The target is a bacterial acyltransferase: MHFKTTNEIIVKRKLGHVGKNVDVRPHVFLSGTKNIFISDNVTIRHECSINAPSGKDTKEGKVYIEDNVLIAQYVIITSNLHQFKNPNIPVSNQSETAKTVRIKKGAWIGARAIILPGVTIGENSIVGAGAVVTKDVPPMAIVGGVPAKLLKYRDSGELE

The starting binder is a nanobody, numbered sequentially along its chain: QVQLQESGGGLVQAGGSLRLSCAASGNIFGIIEMGWYRQAPGKERELVAGIIFAGRTRYADSVKGRFTISRDNAKNTVYLQMNSLKPEDTAVYYCAVYKLVGEGGSELYTYWGQGTQVTVSS

Folding the sequences together gives this model.
Amino acid sequence: MHFKTTNEIIVKRKLGHVGKNVDVRPHVFLSGTKNIFISDNVTIRHECSINAPSGKDTKEGKVYIEDNVLIAQYVIITSNLHQFKNPNIPVSNQSETAKTVRIKKGAWIGARAIILPGVTIGENSIVGAGAVVTKDVPPMAIVGGVPAKLLKYRDSGELE
Amino acid sequence: QVQLQESGGGLVQAGGSLRLSCAASGNIFGIIEMGWYRQAPGKERELVAGIIFAGRTRYADSVKGRFTISRDNAKNTVYLQMNSLKPEDTAVYYCAVYKLVGEGGSELYTYWGQGTQVTVSS
Repeated sequence: MHFKTTNEIIVKRKLGHVGKNVDVRPHVFLSGTKNIFISDNVTIRHECSINAPSGKDTKEGKVYIEDNVLIAQYVIITSNLHQFKNPNIPVSNQSETAKTVRIKKGAWIGARAIILPGVTIGENSIVGAGAVVTKDVPPMAIVGGVPAKLLKYRDSGELE
Repeated sequence: QVQLQESGGGLVQAGGSLRLSCAASGNIFGIIEMGWYRQAPGKERELVAGIIFAGRTRYADSVKGRFTISRDNAKNTVYLQMNSLKPEDTAVYYCAVYKLVGEGGSELYTYWGQGTQVTVSS
């Protein structure tokens, strides 16, 4: 049984999409929820922050979390770089800094990792705890470090 | 350092079963995946099965449905249950452990067991 609060229930209802068997643990902060899309069987552990633009009609700056993604505690995901540095970013500049983040199915995001705007985390990849991900992660990759770099491909590409 | 203790290999008739085990001890913090590889004479080492810390498993196509990988977290031990064994499963089987260390998980270490021979006679 997972913990749920009234605030978490309200936030889930405001999401752009939320699938089945989604487990959002306590103290997860979500901003720009209309631009956050969560598919099936996703776990988001405690103290994570997922930040997308709060304005309507943005084609950029979505956050997609696909099936079977596991997000460990204290992870930061943002599709809006200027909100990270300066919360008073002029409206005219907001669309230029918003870049969609996609976490593809089966990815495992380690604790305290940071996922920056525009990054795609490939299918079944592993992001090491504490990594700062500034570039796309290929499918089946293990990445780590600050900034994150490819450490190895998982051998399942040989097992398909 | 991670130390690996493998066991369970041997000689078995085709159609038979074996269970391999690999216990990890020492500095086990940071282990992200444990698994089994095999190497037959004259061939490259290949992945047989893997299990990530979160519990998701994966298998080589050649063993899918016949082999099952599982993990006992309390003992830091991974098992490979090998059923319906065939002569082509004959190989040295190696336990492998992948561990991330350093700032932000910046270094990947791989630890290998000593290998255990599995021989399947027809």

Every structure and binding outcome here comes from computation, and none from experiment.

Trial 1 puts proline in place of the binder's Ala54, Arg58 and Gly104. Ala54 grazes target Leu70 and Trp108, Arg58 rests against the like-charged target Arg154, and Gly104 forms a backbone hydrogen bond with target Gly145. Put simply, the prolines are predicted to make the binder stick far less tightly. No reliable pose emerges. Proline restricts the backbone and may distort these loops, though no single mutation can be blamed.

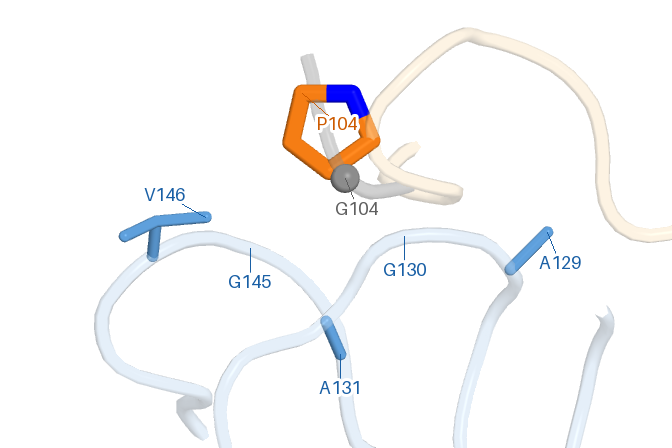
Proline (orange) in place of binder Gly104 (gray), with target Ala129, Gly145 and Val146 in blue. In every panel, a dashed line is a polar contact in that particular model; the text follows the consensus of the predictions, so the two can differ.

Trial 2 puts aspartate in place of Tyr98, which lies against target Lys152, and isoleucine in place of Tyr109, which has no steady contact. Scored against the target, the variant shows a predicted gain in affinity and becomes the parent sequence. Asp98 keeps the Lys152 contact and adds a salt bridge, while binder Leu108 picks up target Ile142. Ile109 still has no steady partner, so position 98 is the likelier contributor, although neither mutation is tested alone.

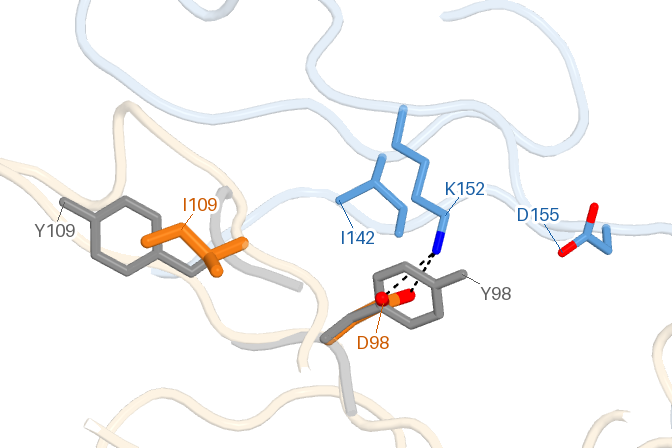
Aspartate in place of Tyr98 and isoleucine in place of Tyr109, with target Ile142, Lys152 and Asp155.

Trial 3 puts valine in place of Ile52, phenylalanine in place of Tyr59 and lysine in place of Gly105. On the target, Ile52 meets Trp108, Tyr59 meets Glu160 and the Glu158 backbone, and Gly105 brushes Gly144, Gly145 and Leu151. Carrying these mutations, the modelled complex appears less stable than that of the parent sequence. Val52 and Phe59 keep their partners and Lys105 makes only glancing contact, but binder Ala54, Arg56 and Gly104 lose their respective holds on target Trp108, Leu70 and Gly145. The shorter valine or bulkier lysine may unsettle the loops.

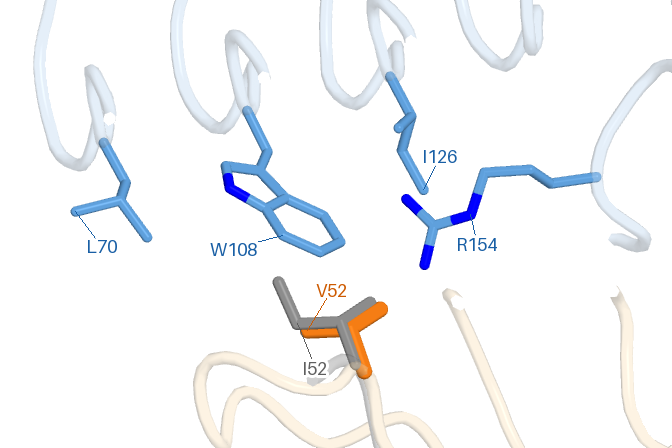
Valine in place of Ile52, with target Leu70, Trp108 and Ile126.

Trial 4 puts isoleucine in place of Arg58, which touches target Arg154 and Leu159 and hydrogen-bonds to the target's Asp155 backbone. The binder is expected to stick more tightly, and this becomes the parent sequence. Ile58 settles against target Asn124 and Arg154, plausibly relieving repulsion between the arginines. The binder also shifts: its framework Tyr37 and Arg45 reach target Gly157, and Tyr37 bonds to the Arg154 backbone. In exchange, Phe53 and Ala54 loosen from target Trp108, and Arg56 loses its bond to target Gly106.

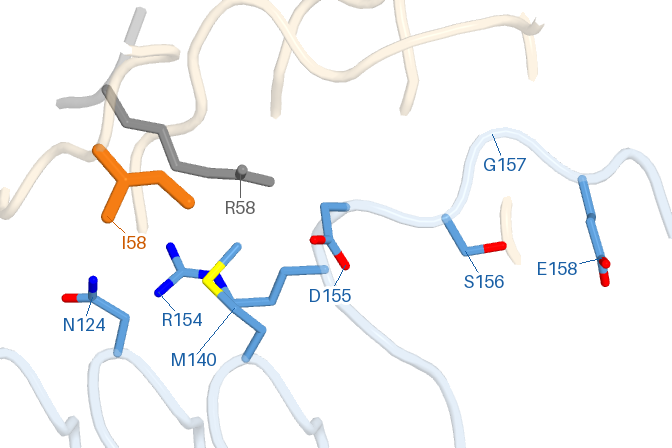
Isoleucine in place of Arg58, with target Asn124, Met140, Arg154 and Asp155.

Trial 5 puts tryptophan in place of binder Leu108, a CDR3 residue nestled against target Ile142, Leu151 and Lys152. Scoring predicts a large loss in affinity. The model finds no convincing placement, suggesting that this nonpolar patch lacks room for an indole ring.

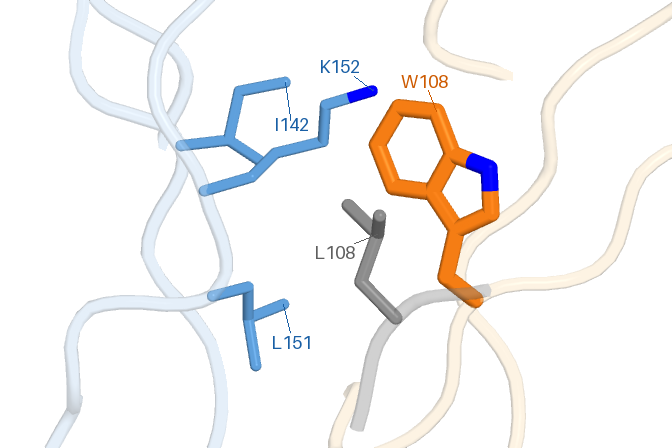
Tryptophan in place of Leu108, with target Ile142, Leu151 and Lys152.

Trial 6 puts tryptophan in place of Phe53, asparagine in place of Gly105 and glutamate in place of Leu108. Phe53 skims target Trp108, Gly105 skims target Gly144, Gly145 and Leu151, and Leu108 covers its nonpolar patch. The computed complex appears far less stable and has no dependable pose. Burying a charge where leucine sat is a plausible cause, but the other mutations may contribute.

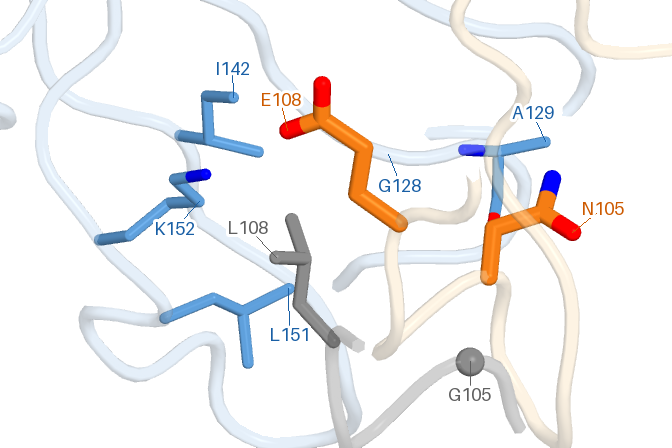
Asparagine in place of Gly105 and glutamate in place of Leu108, with target Ala129, Ile142, Leu151 and Lys152.

Trial 7 puts asparagine in place of Arg56, which hydrogen-bonds to target Thr43 and the backbones of target Asn41 and Asn68, and leans on Asn68 and Leu70. The binder is predicted to stick about as before, and the parent sequence stays. Asn56 only brushes Asn68 and Leu70. The arginine's bonds apparently bring little net benefit, perhaps because water serves those groups equally well.

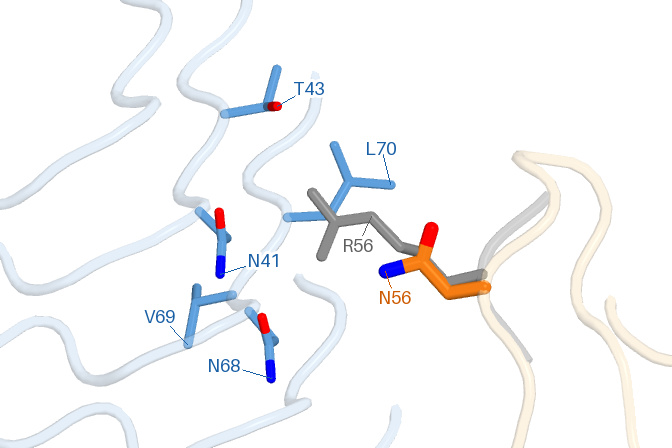
Asparagine in place of Arg56, with target Asn41, Thr43, Asn68 and Leu70.

Trial 8 puts threonine in place of Ile32 and proline in place of Ile52. Both isoleucines press on target Trp108, and Ile32 also meets target Ile142. The variant scores as a large predicted loss in affinity, with no trustworthy pose. Both mutations probably reduce hydrophobic cover over the tryptophan, and proline may also deform CDR2.

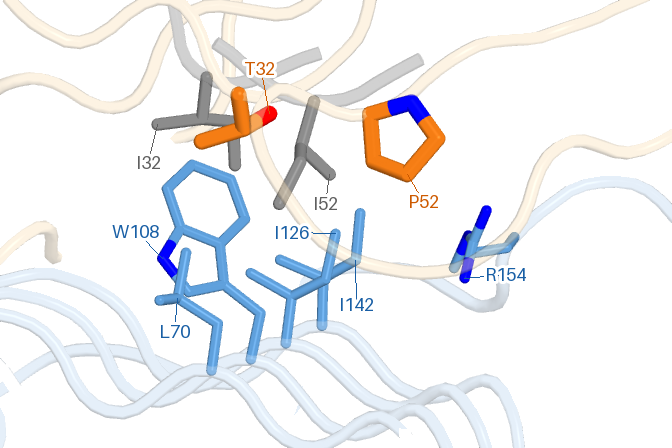
Threonine in place of Ile32 and proline in place of Ile52, with target Trp108, Ile126 and Ile142.

Trial 9 puts tyrosine in place of both Asp98, the salt-bridge partner of target Lys152, and Leu100, which rests on target Gly128. With these mutations, the modelled complex appears much less stable and cannot be placed reliably. The starting design accommodates Tyr98, so crowding at position 100 is a reasonable, unproven suspect.

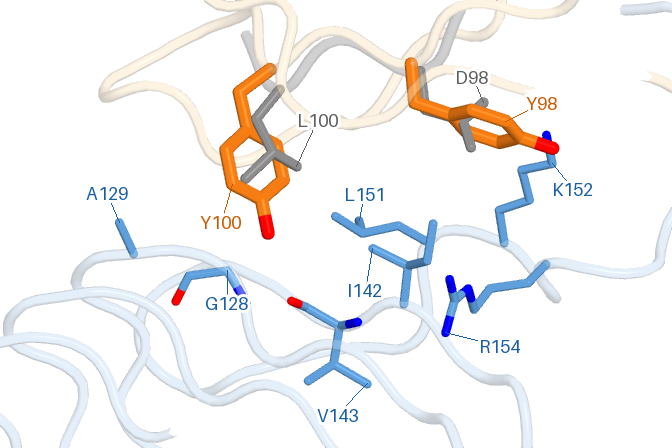
Tyrosine in place of Asp98 and Leu100, overlaid on the parent sequence's pose, with target Gly128, Ile142 and Lys152.

Trial 10 puts arginine in place of Ile32 and Leu108, and phenylalanine in place of Glu33. The two aliphatic residues share target Ile142 among their contacts, while Glu33 forms a salt bridge with target Arg154. The binder is expected to stick far less tightly. No clear pose remains, plausibly because charges land on nonpolar surfaces while Arg154 loses its partner.

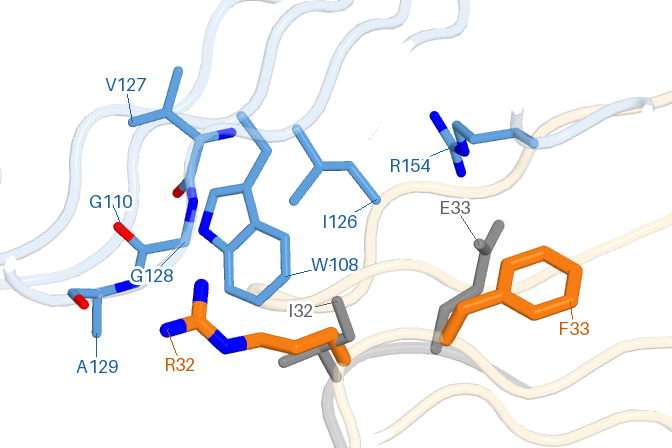
Arginine in place of Ile32 and phenylalanine in place of Glu33, overlaid on the parent sequence's pose, with target Trp108, Ile126 and Arg154.

Trial 11 puts tryptophan in place of Glu33, serine in place of Gly105 and aspartate in place of Leu108. These respectively pair with target Arg154, graze the target around Gly144, and cover the target's Leu151 patch. The computed result is a large loss in affinity, without a credible pose. Removing a salt bridge and a hydrophobic contact could each be costly.

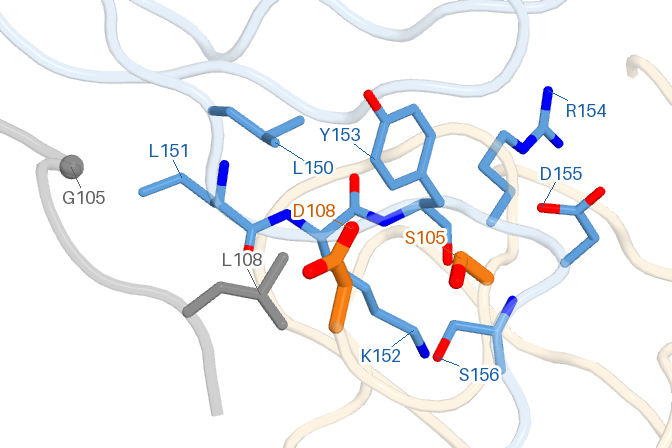
Aspartate in place of Leu108 and serine in place of Gly105, overlaid on the parent sequence's pose, with target Leu151, Lys152 and Arg154.

Trial 12 puts tryptophan in place of Ile52, which sits on target Trp108, and threonine in place of Leu100, beside target Gly128. The predicted complex appears far less stable, and its geometry is uncertain. Excess bulk at 52 or lost nonpolar contact at 100 could explain this.

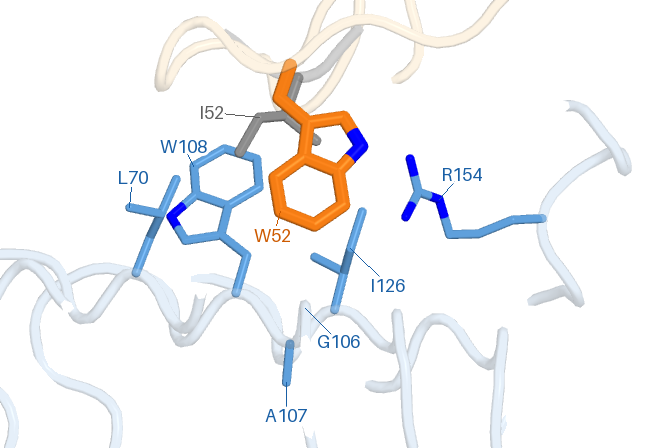
Tryptophan in place of Ile52, with target Leu70, Trp108 and Ile126.

Trial 13 puts methionine in place of Phe53 and asparagine in place of both Arg56 and Asp98. Phe53 grazes target Trp108, Arg56 bonds to target Asn41, Thr43 and Asn68, and Asp98 pairs with target Lys152. Together the mutations are predicted to make the binder stick more tightly, giving a new parent sequence. Met53 remains marginal, Asn56 bonds to the Asn68 backbone and touches target Leu70, and Asn98 lies against target Ile142 and Lys152. The salt bridge thus seems dispensable. Since Asn56 alone is neutral in trial 7, the gain may come from an uncharged residue beside Ile142, from Met53 or from the combination.

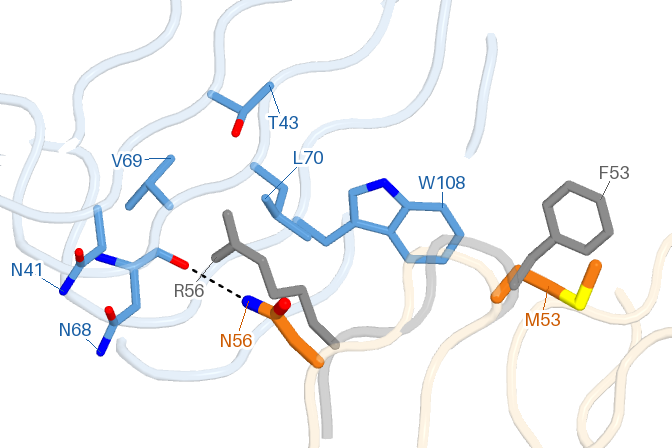
Asparagine in place of Arg56 and methionine in place of Phe53, with target Asn68, Leu70 and Trp108.

Trial 14 puts isoleucine in place of Asn56, which engages target Leu70 and the Asn68 backbone. Against the target, this variant shows a computed loss in affinity. Ile56 makes only faint contact with either. Unlike asparagine and arginine, its side chain cannot form hydrogen bonds, which may suit this partly polar site poorly.

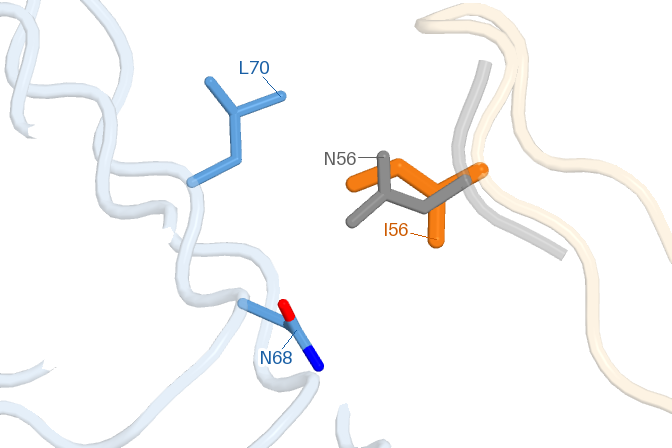
Isoleucine in place of Asn56, with target Asn68 and Leu70.

Trial 15 puts glutamate in place of Gly104, which brushes target Ala129 and Gly145, and glutamine in place of Glu107, which brushes target Leu151. The modelled complex appears about as stable as before, and neither mutation is kept. Glu104 makes a backbone hydrogen bond with Gly145 and meets target Val146, while Gln107 stays peripheral. The added contacts do not explain the unchanged result.

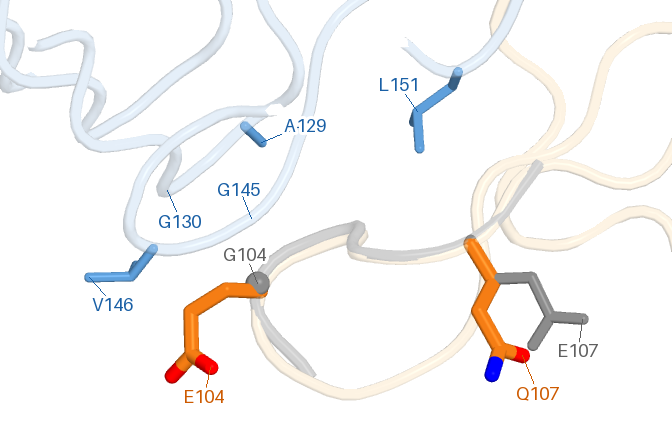
Glutamate in place of Gly104 and glutamine in place of Glu107, with target Gly145, Val146 and Leu151.

Trial 16 puts asparagine in place of Leu108, still seated on target Ile142, Leu151 and Lys152. This alone is predicted to make the binder stick far less tightly, leaving no reliable pose. Asparagine is close to leucine in size, so the patch appears to need nonpolar character as well as fit.

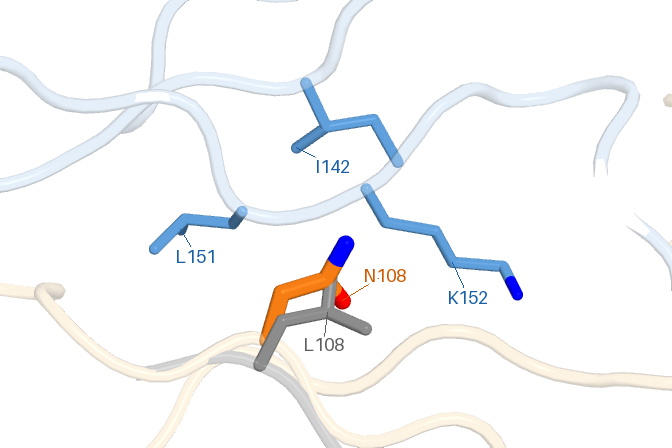
Asparagine in place of Leu108, overlaid on the parent sequence's pose, with target Ile142, Leu151 and Lys152.

Trial 17 puts arginine in place of Ile58, glutamate in place of Asn98 and alanine in place of Lys99. Ile58 touches target Asn124, Met140 and Arg154, Asn98 touches target Ile142 and Lys152, and Lys99 has no lasting contact. The prediction is a large loss in affinity, with no settled pose. Renewed repulsion from Arg154 may contribute, but earlier designs dock with Arg58, so the other mutations probably matter too.

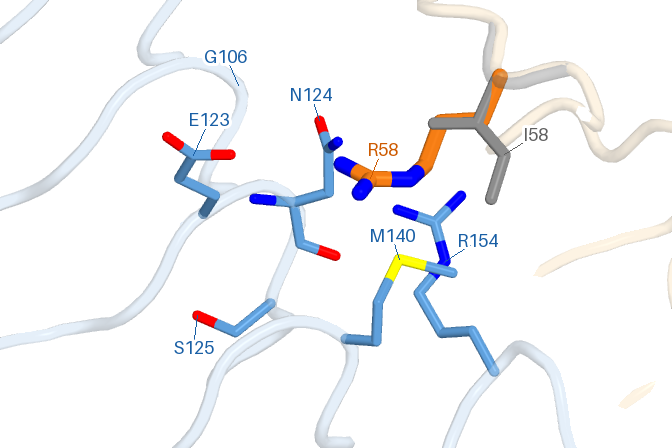
Arginine in place of Ile58, overlaid on the parent sequence's pose, with target Asn124, Met140 and Arg154.

Trial 18 puts tyrosine in place of both Ile58 and Asn98, which start with those same contacts. Carrying both rings, the computed complex appears far less stable. Tyr98 retains target Ile142 and Lys152, whereas Tyr58 keeps only target Met140. A poor fit at 58 is plausible, though bulk at 98 may also cost.

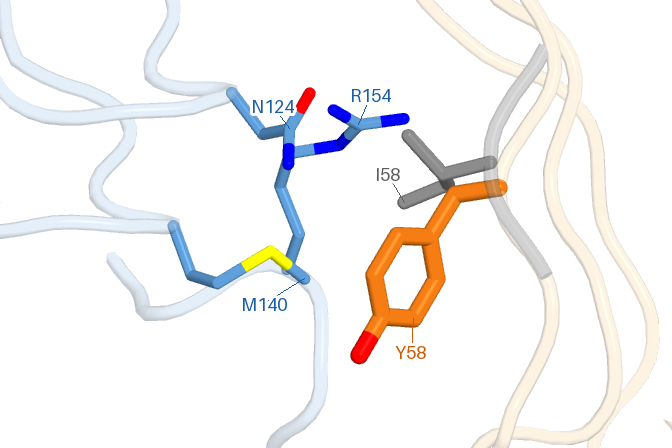
Tyrosine in place of Ile58, with target Asn124, Met140 and Arg154.

The best design comes from trial 13 and is predicted to bind far better than the start, with a confidently modelled interface. It carries Met53, Asn56, Ile58, Asn98 and Ile109: QVQLQESGGGLVQAGGSLRLSCAASGNIFGIIEMGWYRQAPGKERELVAGIIMAGNTIYADSVKGRFTISRDNAKNTVYLQMNSLKPEDTAVYYCAVNKLVGEGGSELITYWGQGTQVTVSS

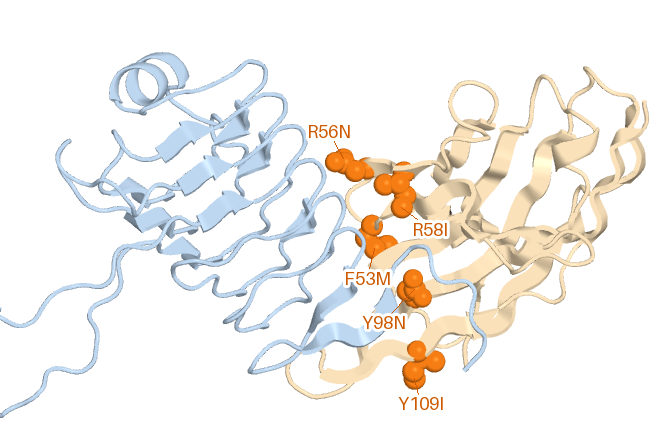
The final complex, with the target pale blue, the binder pale orange and side chains that differ from the start as orange spheres.

The predictions favor medium-sized aliphatic side chains over this target's nonpolar surface. Binder Ile32 and Ile52 cover target Trp108 and Ile126, while binder Leu108 covers target Ile142, Leu151 and Lys152. Around target Arg154, they favor an acidic Glu33 beside an uncharged Ile58. Small polar residues suit binder positions 56 and 98, and framework Tyr37, Arg45, Leu47 and Trp112 support the target's tail from Arg154 to Leu159.

Single mutations argue most directly against a very bulky or polar residue at binder position 108, arginine at 58 and isoleucine at 56. Combined mutations also caution, less specifically, against prolines in the contacting loops, removing Glu33, and changing the size or polarity of Ile32, Ile52 or Leu100.